Side-chain choices in a minibinder for CheW

A phenylalanine at the head of a Pro-Val-Pro-Val loop segment was the landmark of this site on the chemotaxis protein CheW from Sporolactobacillus. The site also took in strands bearing leucine and valine, and a helix carrying charged residues. All structures and binding effects described here were computed rather than measured, and should be read as predictions.

Target sequence: MTIDSEEYSGISVFVGAHEVGLLIKDIQEIIEPVSTFPVPVTDSSLEGLISLRGSVLPVIALKLILHASQSPFTNKDKKYVICAADSKIAALDVDAVGDTFTFDSNQLSDSNYDDQTGIITKQVELSGKTLQILNVSELIQLTSGLNKTTREAIGYSLTN

Starting binder, 64 residues in three helices: MSKLEQAAADYFLEQLRSTTKGVDKYISILRKYGNDVVKNSKSPRDITWAKGMLAAIKIYEAEN

This is the structural model for those sequences.
Amino acid sequence: MTIDSEEYSGISVFVGAHEVGLLIKDIQEIIEPVSTFPVPVTDSSLEGLISLRGSVLPVIALKLILHASQSPFTNKDKKYVICAADSKIAALDVDAVGDTFTFDSNQLSDSNYDDQTGIITKQVELSGKTLQILNVSELIQLTSGLNKTTREAIGYSLTN
Amino acid sequence: MSKLEQAAADYFLEQLRSTTKGVDKYISILRKYGNDVVKNSKSPRDITWAKGMLAAIKIYEAEN
Repeated sequence: MTIDSEEYSGISVFVGAHEVGLLIKDIQEIIEPVSTFPVPVTDSSLEGLISLRGSVLPVIALKLILHASQSPFTNKDKKYVICAADSKIAALDVDAVGDTFTFDSNQLSDSNYDDQTGIITKQVELSGKTLQILNVSELIQLTSGLNKTTREAIGYSLTN
Repeated sequence: MSKLEQAAADYFLEQLRSTTKGVDKYISILRKYGNDVVKNSKSPRDITWAKGMLAAIKIYEAEN
């Protein structure tokens, strides 16, 4: 076990044609996609649920949240990246996993990315590019809120 | 109750408890879906999942 190396490392993922980063500290494991359990009346950002070691976690459709265009990757490249932050856990459905990267604290900064979702809050300056970093906690919170809004909208739709 | 059934029950109970409006209509939809799956599905895992969903409804209604 290396002390604190995960706080200064990440892995890139592809969502459609977009490359974004995940910090290693937020990643529990990467698995091949598995069949989901259905959840009636959900926002499209929730693909379904999976069971992993006795826990149930949502599978998040990152492509829809990021409004990503069609991916150049094939279905065999797809992975679920199991992420956790602030005692919340989710599977991120990504089109492909890219390379690992390392950085020191002066390469990490607040992001100016104009994203109305609030799920990109940090960026990392790497050699030759700036990589936007997903905020796993905000992502899980956003999808939970969208799903709550959707199931609550049922009442308005049915009464009218 | 199996691990999957309990996990489904825990999930849907949390969804029900966190729903602040229209929970009766949400329950109606969940119950209809769950009953249909239990009756008609050929998938033992989906049936088990639906039983957990239905169990969550029973627990929620007993508390409220």

In the starting model, binder helices 1 and 3 lay against the target's loop and strands, while helix 2 bridged its loop and helix. The end of helix 1 and the loop after it also met the target helix. Each variant made one substitution in the incumbent, the best design so far, and was compared with it.

1. Engineered into the starting design, Tyr26→Glu loosened predicted binding. The tyrosine in helix 2 had packed against target Arg151, and glutamate kept that contact and added a salt bridge. However, binder Gln15 lost its packing and Ser18 its hydrogen bond with the same arginine, and Ala7 left target Val56. The charge pair apparently could not make up for the ring and the disturbed neighbors, so Tyr26 stayed.

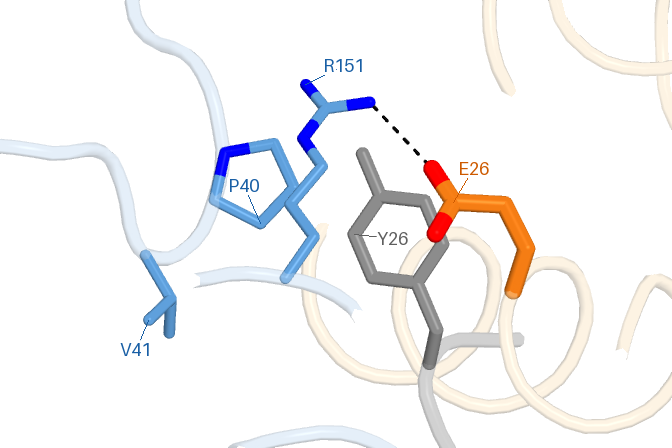
Tyr26→Glu beside target Pro40, Val41 and Arg151, with the old side chain gray, the new one orange and target residues blue. Throughout, dashed lines are the polar contacts of just the one model drawn; the description keeps to bonds found in a majority of the models.

2. Modeling Thr20→His suggested essentially unchanged binding. In the binder loop after helix 1, threonine had hydrogen-bonded to target Lys148 and Glu152. Histidine gave up those side-chain bonds and leaned against Lys148, while the backbone bond to Glu152 survived. The hydroxyl therefore seemed dispensable, but with no gain the incumbent stood.

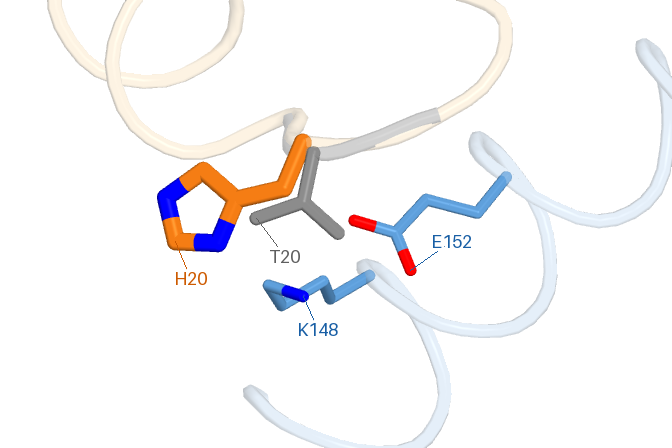
Thr20→His with target Lys148 and Glu152.

3. The binder with Thr20→Ser was expected to bind about as avidly as the incumbent. Serine kept the hydrogen bond to target Lys148 and the backbone bond to Glu152, losing only the side-chain bond to that glutamate. The backbone bond, common to all three residues, plausibly mattered more. Thr20 was retained.

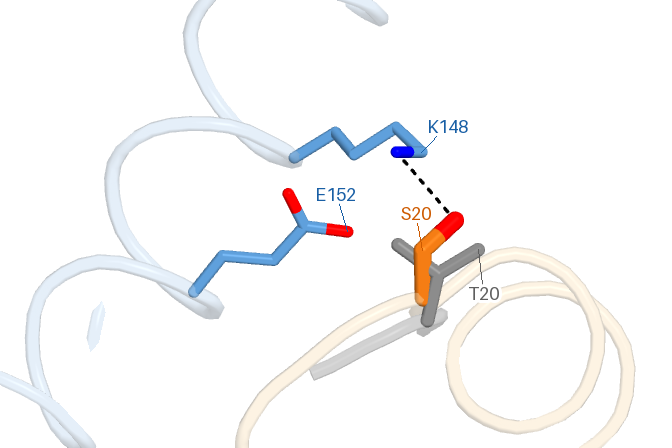
Thr20→Ser with target Lys148 and Glu152.

4. Phe12→Ala appeared inconsequential for predicted binding. The helix 1 ring had covered target Val39 and Pro40, whereas alanine made no lasting contact. Binder Trp49 also lost its hydrogen bond to the target's Pro38 backbone, and binder Met53 left Pro40. The contacts did not explain why these losses cost so little. Phe12 stayed.

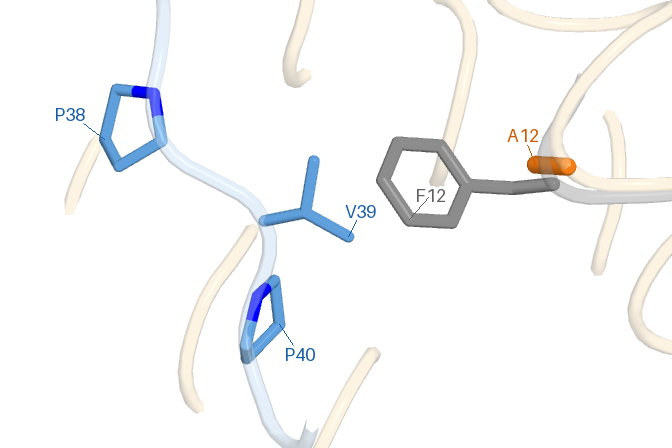
Phe12→Ala with target Pro38, Val39 and Pro40.

5. Lys21→Arg was predicted to leave the binder about as potent as the incumbent. This loop lysine had only grazed target Glu152 and Tyr156, and arginine settled against both. Its flat guanidinium group offered more surface, but the closer contact brought no evident advantage and was not carried forward.

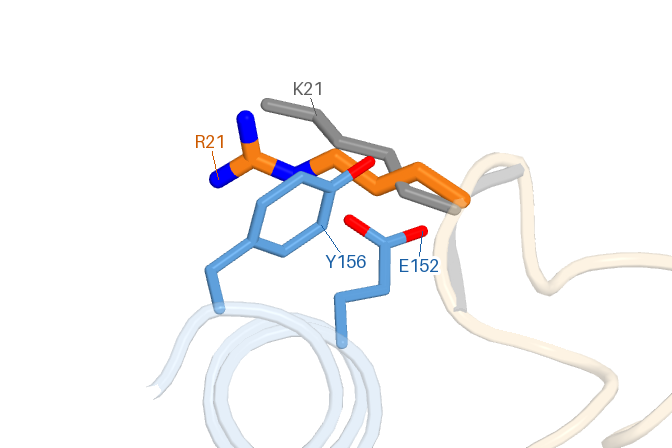
Lys21→Arg with target Glu152 and Tyr156.

6. Introduced into the incumbent, Gln15→His weakened modeled binding. From helix 1, glutamine had engaged target Arg151 through packing, a side-chain hydrogen bond and a backbone hydrogen bond. Histidine kept only the packing. Its shorter, stiffer side chain may have prevented the approach that allowed those bonds, and it was rejected.

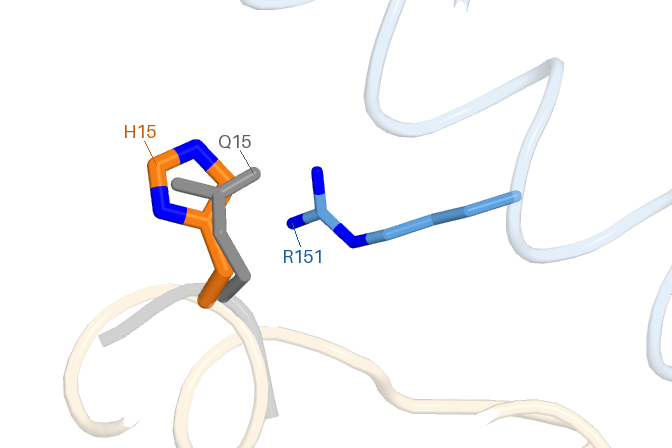
Gln15→His with target Arg151.

7. The calculation for Tyr33→Trp suggested little change in binding. Both rings reached from helix 2 to target Pro38 and Pro40. Aromatic faces generally sit well against proline, and either ring seemed sufficient here. The incumbent kept its tyrosine.

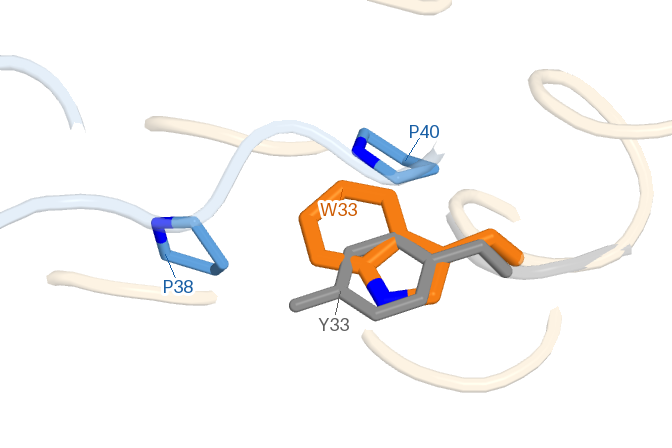
Tyr33→Trp with target Pro38 and Pro40.

8. With Ala7→Val, the binder was expected to hold the target about as well as before. Alanine in helix 1 already touched target Val56, and valine reached no new partner. The position apparently tolerated the extra hydrophobic bulk without rewarding it, so Ala7 remained.

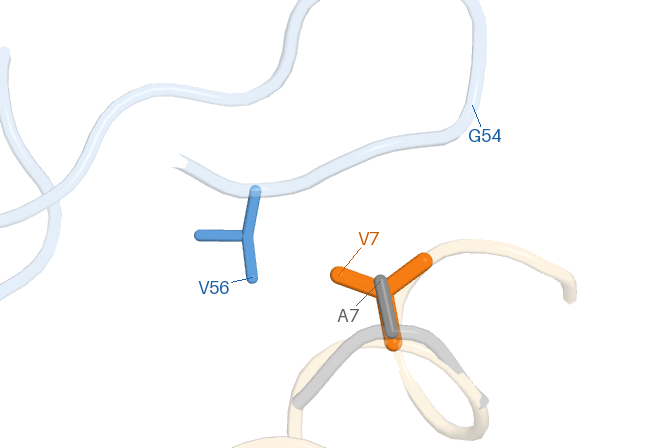
Ala7→Val with target Gly54 and Val56.

9. Tyr11→Trp appeared beneficial to predicted binding. The helix 1 tyrosine had rested on target Val39, Leu49 and Val56. Tryptophan kept Leu49 and Val56 and, in this model, exchanged Val39 for Pro58. The larger indole probably covered the nonpolar face of the strands more fully. This variant became the incumbent.

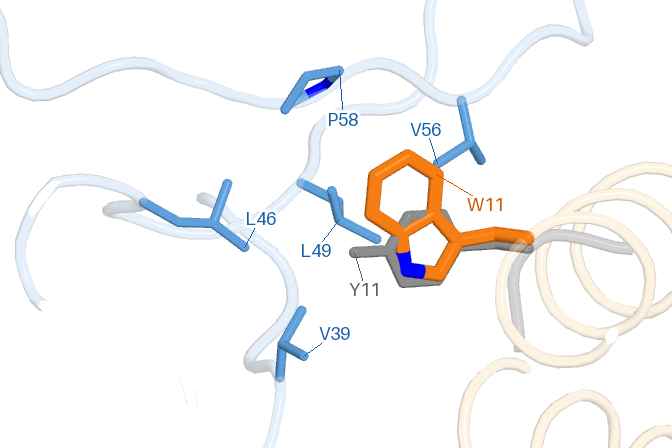
Tyr11→Trp with target Val39, Leu49, Val56 and Pro58.

10. Gln15→Met was predicted to render the binder more potent. Methionine lost the side-chain hydrogen bond to target Arg151 but kept the packing and the backbone bond. Elsewhere, binder Phe12 gained target Phe37 and Leu49, and binder Tyr26 bonded to the Pro40 backbone. Binder Leu4 and Arg45 left Phe37, and Trp49 lost its bond to Pro38. Removing the polar amide may have allowed a better overall seating. Met15 joined Trp11 in the incumbent.

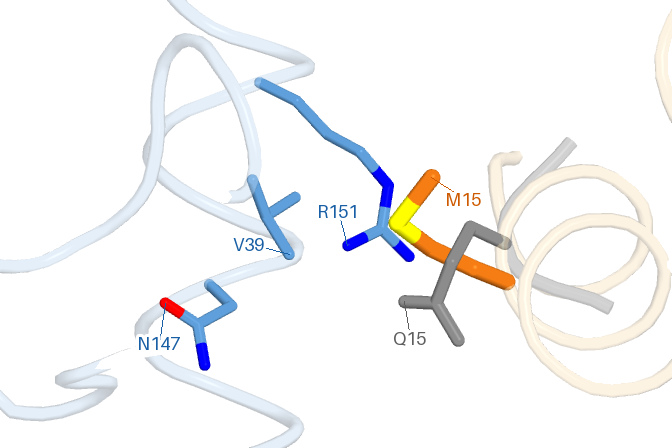
Gln15→Met with target Val39, Asn147 and Arg151.

11. Built into this incumbent, Phe12→Trp loosened predicted binding. Phenylalanine had contacted target Phe37, Val39 and Leu49, whereas tryptophan lay on Val39 and Pro40. Binder Leu4 and Arg45 regained contacts with the target loop, but Trp11 lost target Val39, Tyr33 lost Phe37, and Met15 lost its backbone bond to Arg151. Since alanine had been tolerated earlier, excess bulk seemed the likely problem. Phe12 was kept.

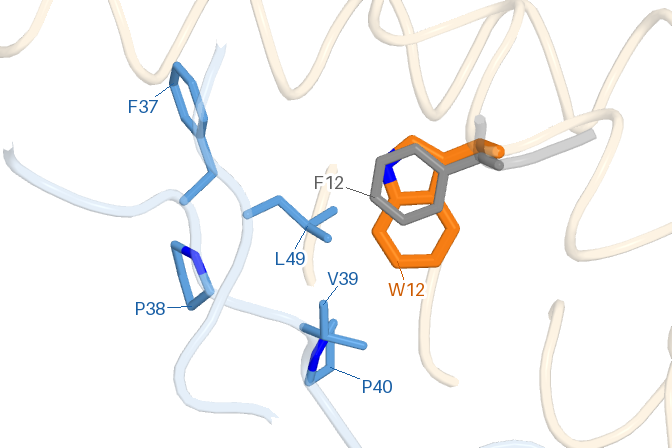
Phe12→Trp with target Phe37, Val39, Pro40 and Leu49.

12. Modeling Thr20→Ser in the updated incumbent again suggested unchanged binding. Serine replaced packing against target Lys148 with a hydrogen bond and dropped the side-chain bond to Glu152. Once more the backbone bond to Glu152 persisted, consistent with a position held mainly through its main chain. Threonine stayed.

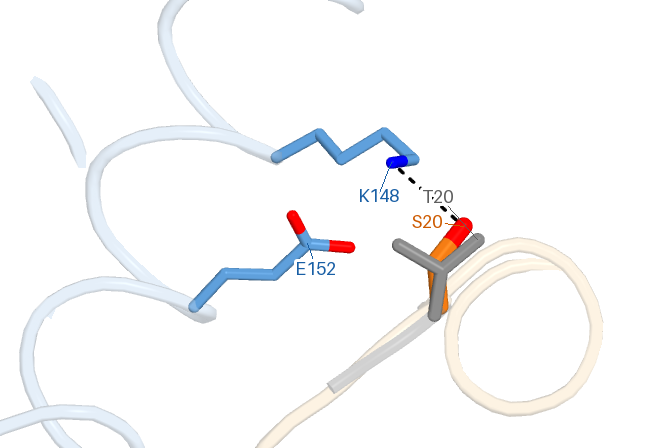
Thr20→Ser beside target Lys148 and Glu152.

13. The binder with Tyr26→Arg was expected to bind far less avidly than the incumbent. Tyrosine had linked two parts of the target, bonding to the Pro40 backbone and lying against Arg151. Arginine touched only Val41, and the binder shifted. Binder Met15 and Leu30 gained Val41 and Leu4 gained Phe37, but Phe12 lost target Phe37 and Leu49, and Met15 lost its bond to Arg151. Repulsion from Arg151 may have contributed, although the poorer result with either charge pointed to a need for the ring. Tyr26 remained.

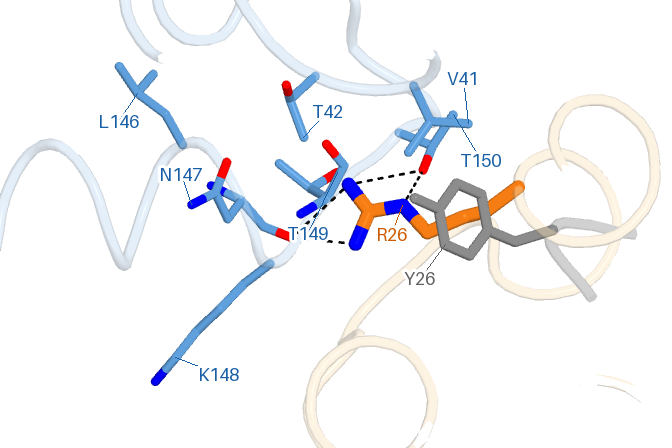
Tyr26→Arg with target Val41, Thr42 and the stretch from Leu146 to Thr150.

14. Asp46→Ile appeared detrimental to computed binding. Both side chains reached target Phe37 from helix 3. With isoleucine, binder Phe12 and Tyr33 lost that ring while Leu4 and Arg45 gained it. Tyr33 also picked up target Pro38, and Trp49 lost target Ile50. A hydrophobic neighbor would ordinarily suit phenylalanine, but this branched one perhaps displaced better packing. Asp46 was retained.

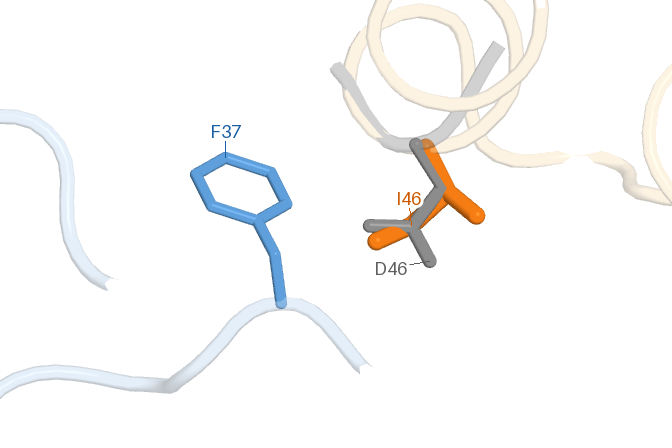
Asp46→Ile with target Phe37.

15. Trp49→Ile was predicted to make the binder more potent than the incumbent. The helix 3 tryptophan had spread across target Phe37, Leu49, Ile50, Ser51 and Val56, and isoleucine kept only Phe37. Binder Phe12 lost Phe37, but the start of helix 1 gained contacts: Lys3 with target Gly54, Leu4 with Ser51, and Ala7 with Ser55. The bulky indole may have been holding that helix away from the target. Ile49 was carried forward.

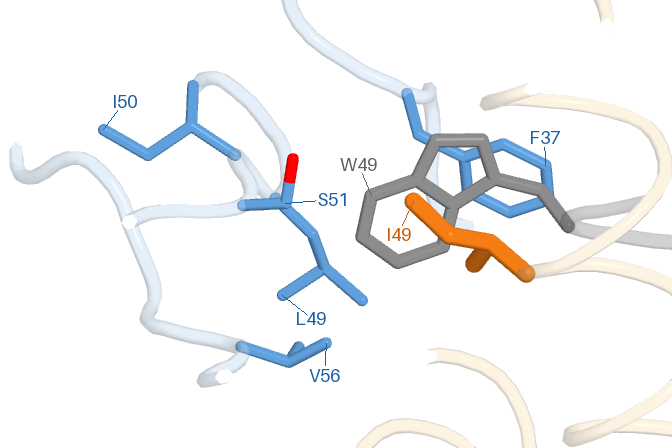
Binder Trp49→Ile with target Phe37, Leu49, Ile50, Ser51 and Val56.

16. Placed in the new incumbent, Arg45→Glu preserved predicted binding. Arginine in helix 3 had hydrogen-bonded to the backbone and side chain of target Ser35, and glutamate bonded to Ser51 instead. Trading one neutral polar partner for another plausibly explained the tolerance of a charge reversal. Arg45 stayed.

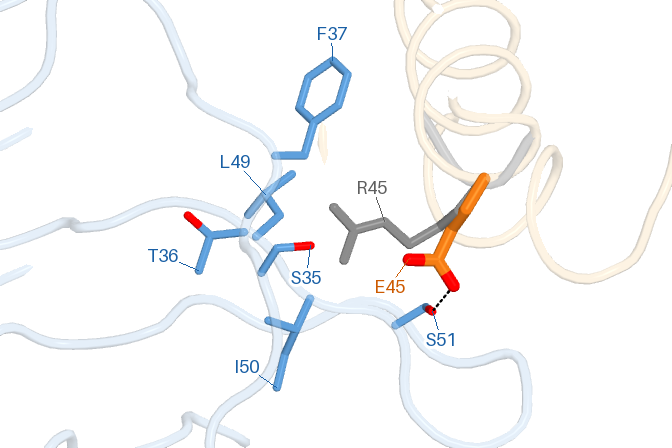
Arg45→Glu with target Ser35, Thr36, Phe37 and Ser51.

17. Modeling Tyr33→Ala suggested far poorer binding. Tyrosine had covered target Phe37, Pro38 and Pro40 and hydrogen-bonded to the Pro38 backbone. The alanine variant could not be placed reliably on the target, so its contacts were unknown. Given the earlier tolerance of tryptophan, the missing aromatic surface was the probable cause. Tyr33 was kept.

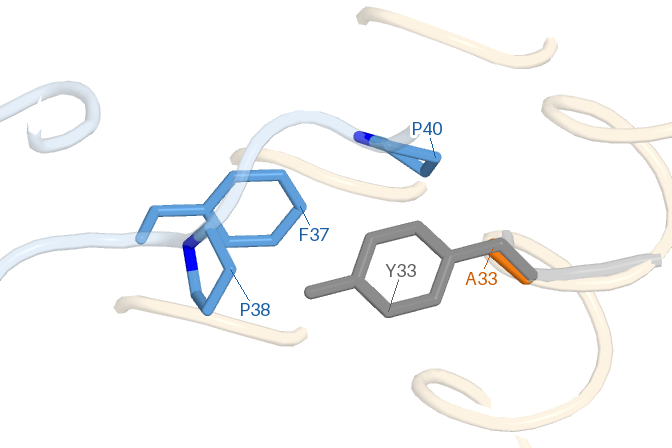
Tyr33→Ala, laid onto the earlier design's pose, with target Phe37, Pro38 and Pro40.

18. The binder with Lys21→Val was expected to bind about as avidly as the incumbent. By now the lysine rested against target Glu152 and Tyr156. Valine kept only Glu152, while binder Lys3 gained a hydrogen bond to the target's Arg53 backbone. As with arginine, contact with Tyr156 seemed to count for little, and Lys21 remained.

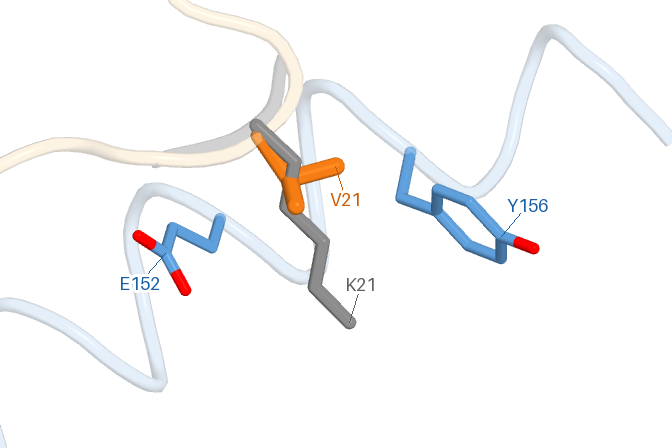
Lys21→Val with target Glu152 and Tyr156.

19. Met15→Gly appeared inconsequential for predicted binding. Glycine lost the packing against target Arg151 but kept the backbone bond. Binder Ile29 gained target Pro40, while Tyr26 lost its bond there and Thr19 left target Glu152. Methionine's earlier advantage thus probably owed more to the removal of glutamine than to its own packing, although the background had since changed. Met15 stayed.

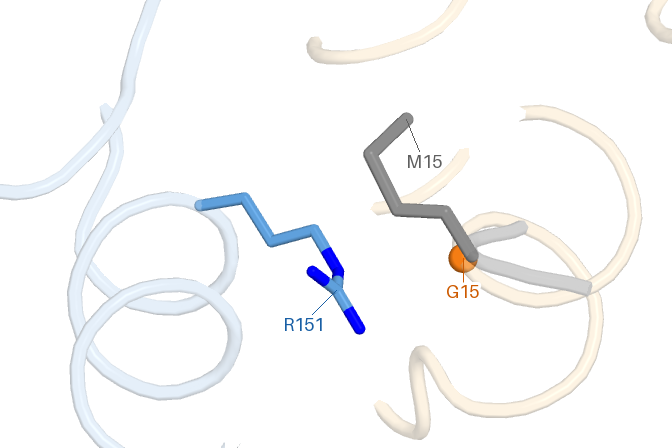
Met15→Gly with target Arg151.

The best design overall carried Tyr11→Trp, Gln15→Met and Trp49→Ile. It was predicted to bind far better than the start, and its interface was modeled with confidence.

Final sequence: MSKLEQAAADWFLEMLRSTTKGVDKYISILRKYGNDVVKNSKSPRDITIAKGMLAAIKIYEAEN

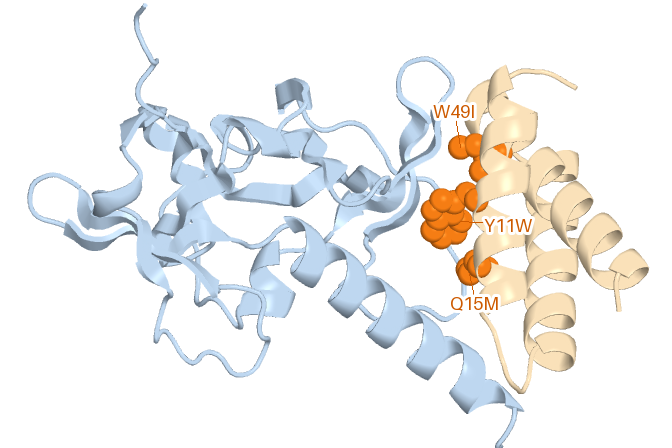
The final complex, with the target pale blue, the binder pale orange and the side chains that differ from the start as orange spheres.

The predictions favored a binder that met CheW with three aromatic side chains. Position 33 needed a ring, tyrosine or tryptophan, over the target loop from Phe37 to Pro40. Position 26 did best with tyrosine spanning target Pro40 and Arg151, and position 11 preferred tryptophan on the hydrophobic patch around target Leu49 and Val56. At binder position 49, the smaller isoleucine was favored over tryptophan, apparently because it let helix 1 approach the strands.

Along the target helix, backbone hydrogen bonds from binder position 15 to Arg151 and from position 20 to Glu152 seemed more important than those positions' side-chain bonds. Methionine or glycine served at 15, and positions 7, 20, 21 and 45 tolerated the substitutions tried. The models argued against either charge at 26, alanine at 33, histidine at 15, tryptophan at 12 and isoleucine at 46. Overall, they favored well-placed rings on the target's nonpolar surfaces, with no excess bulk beside them.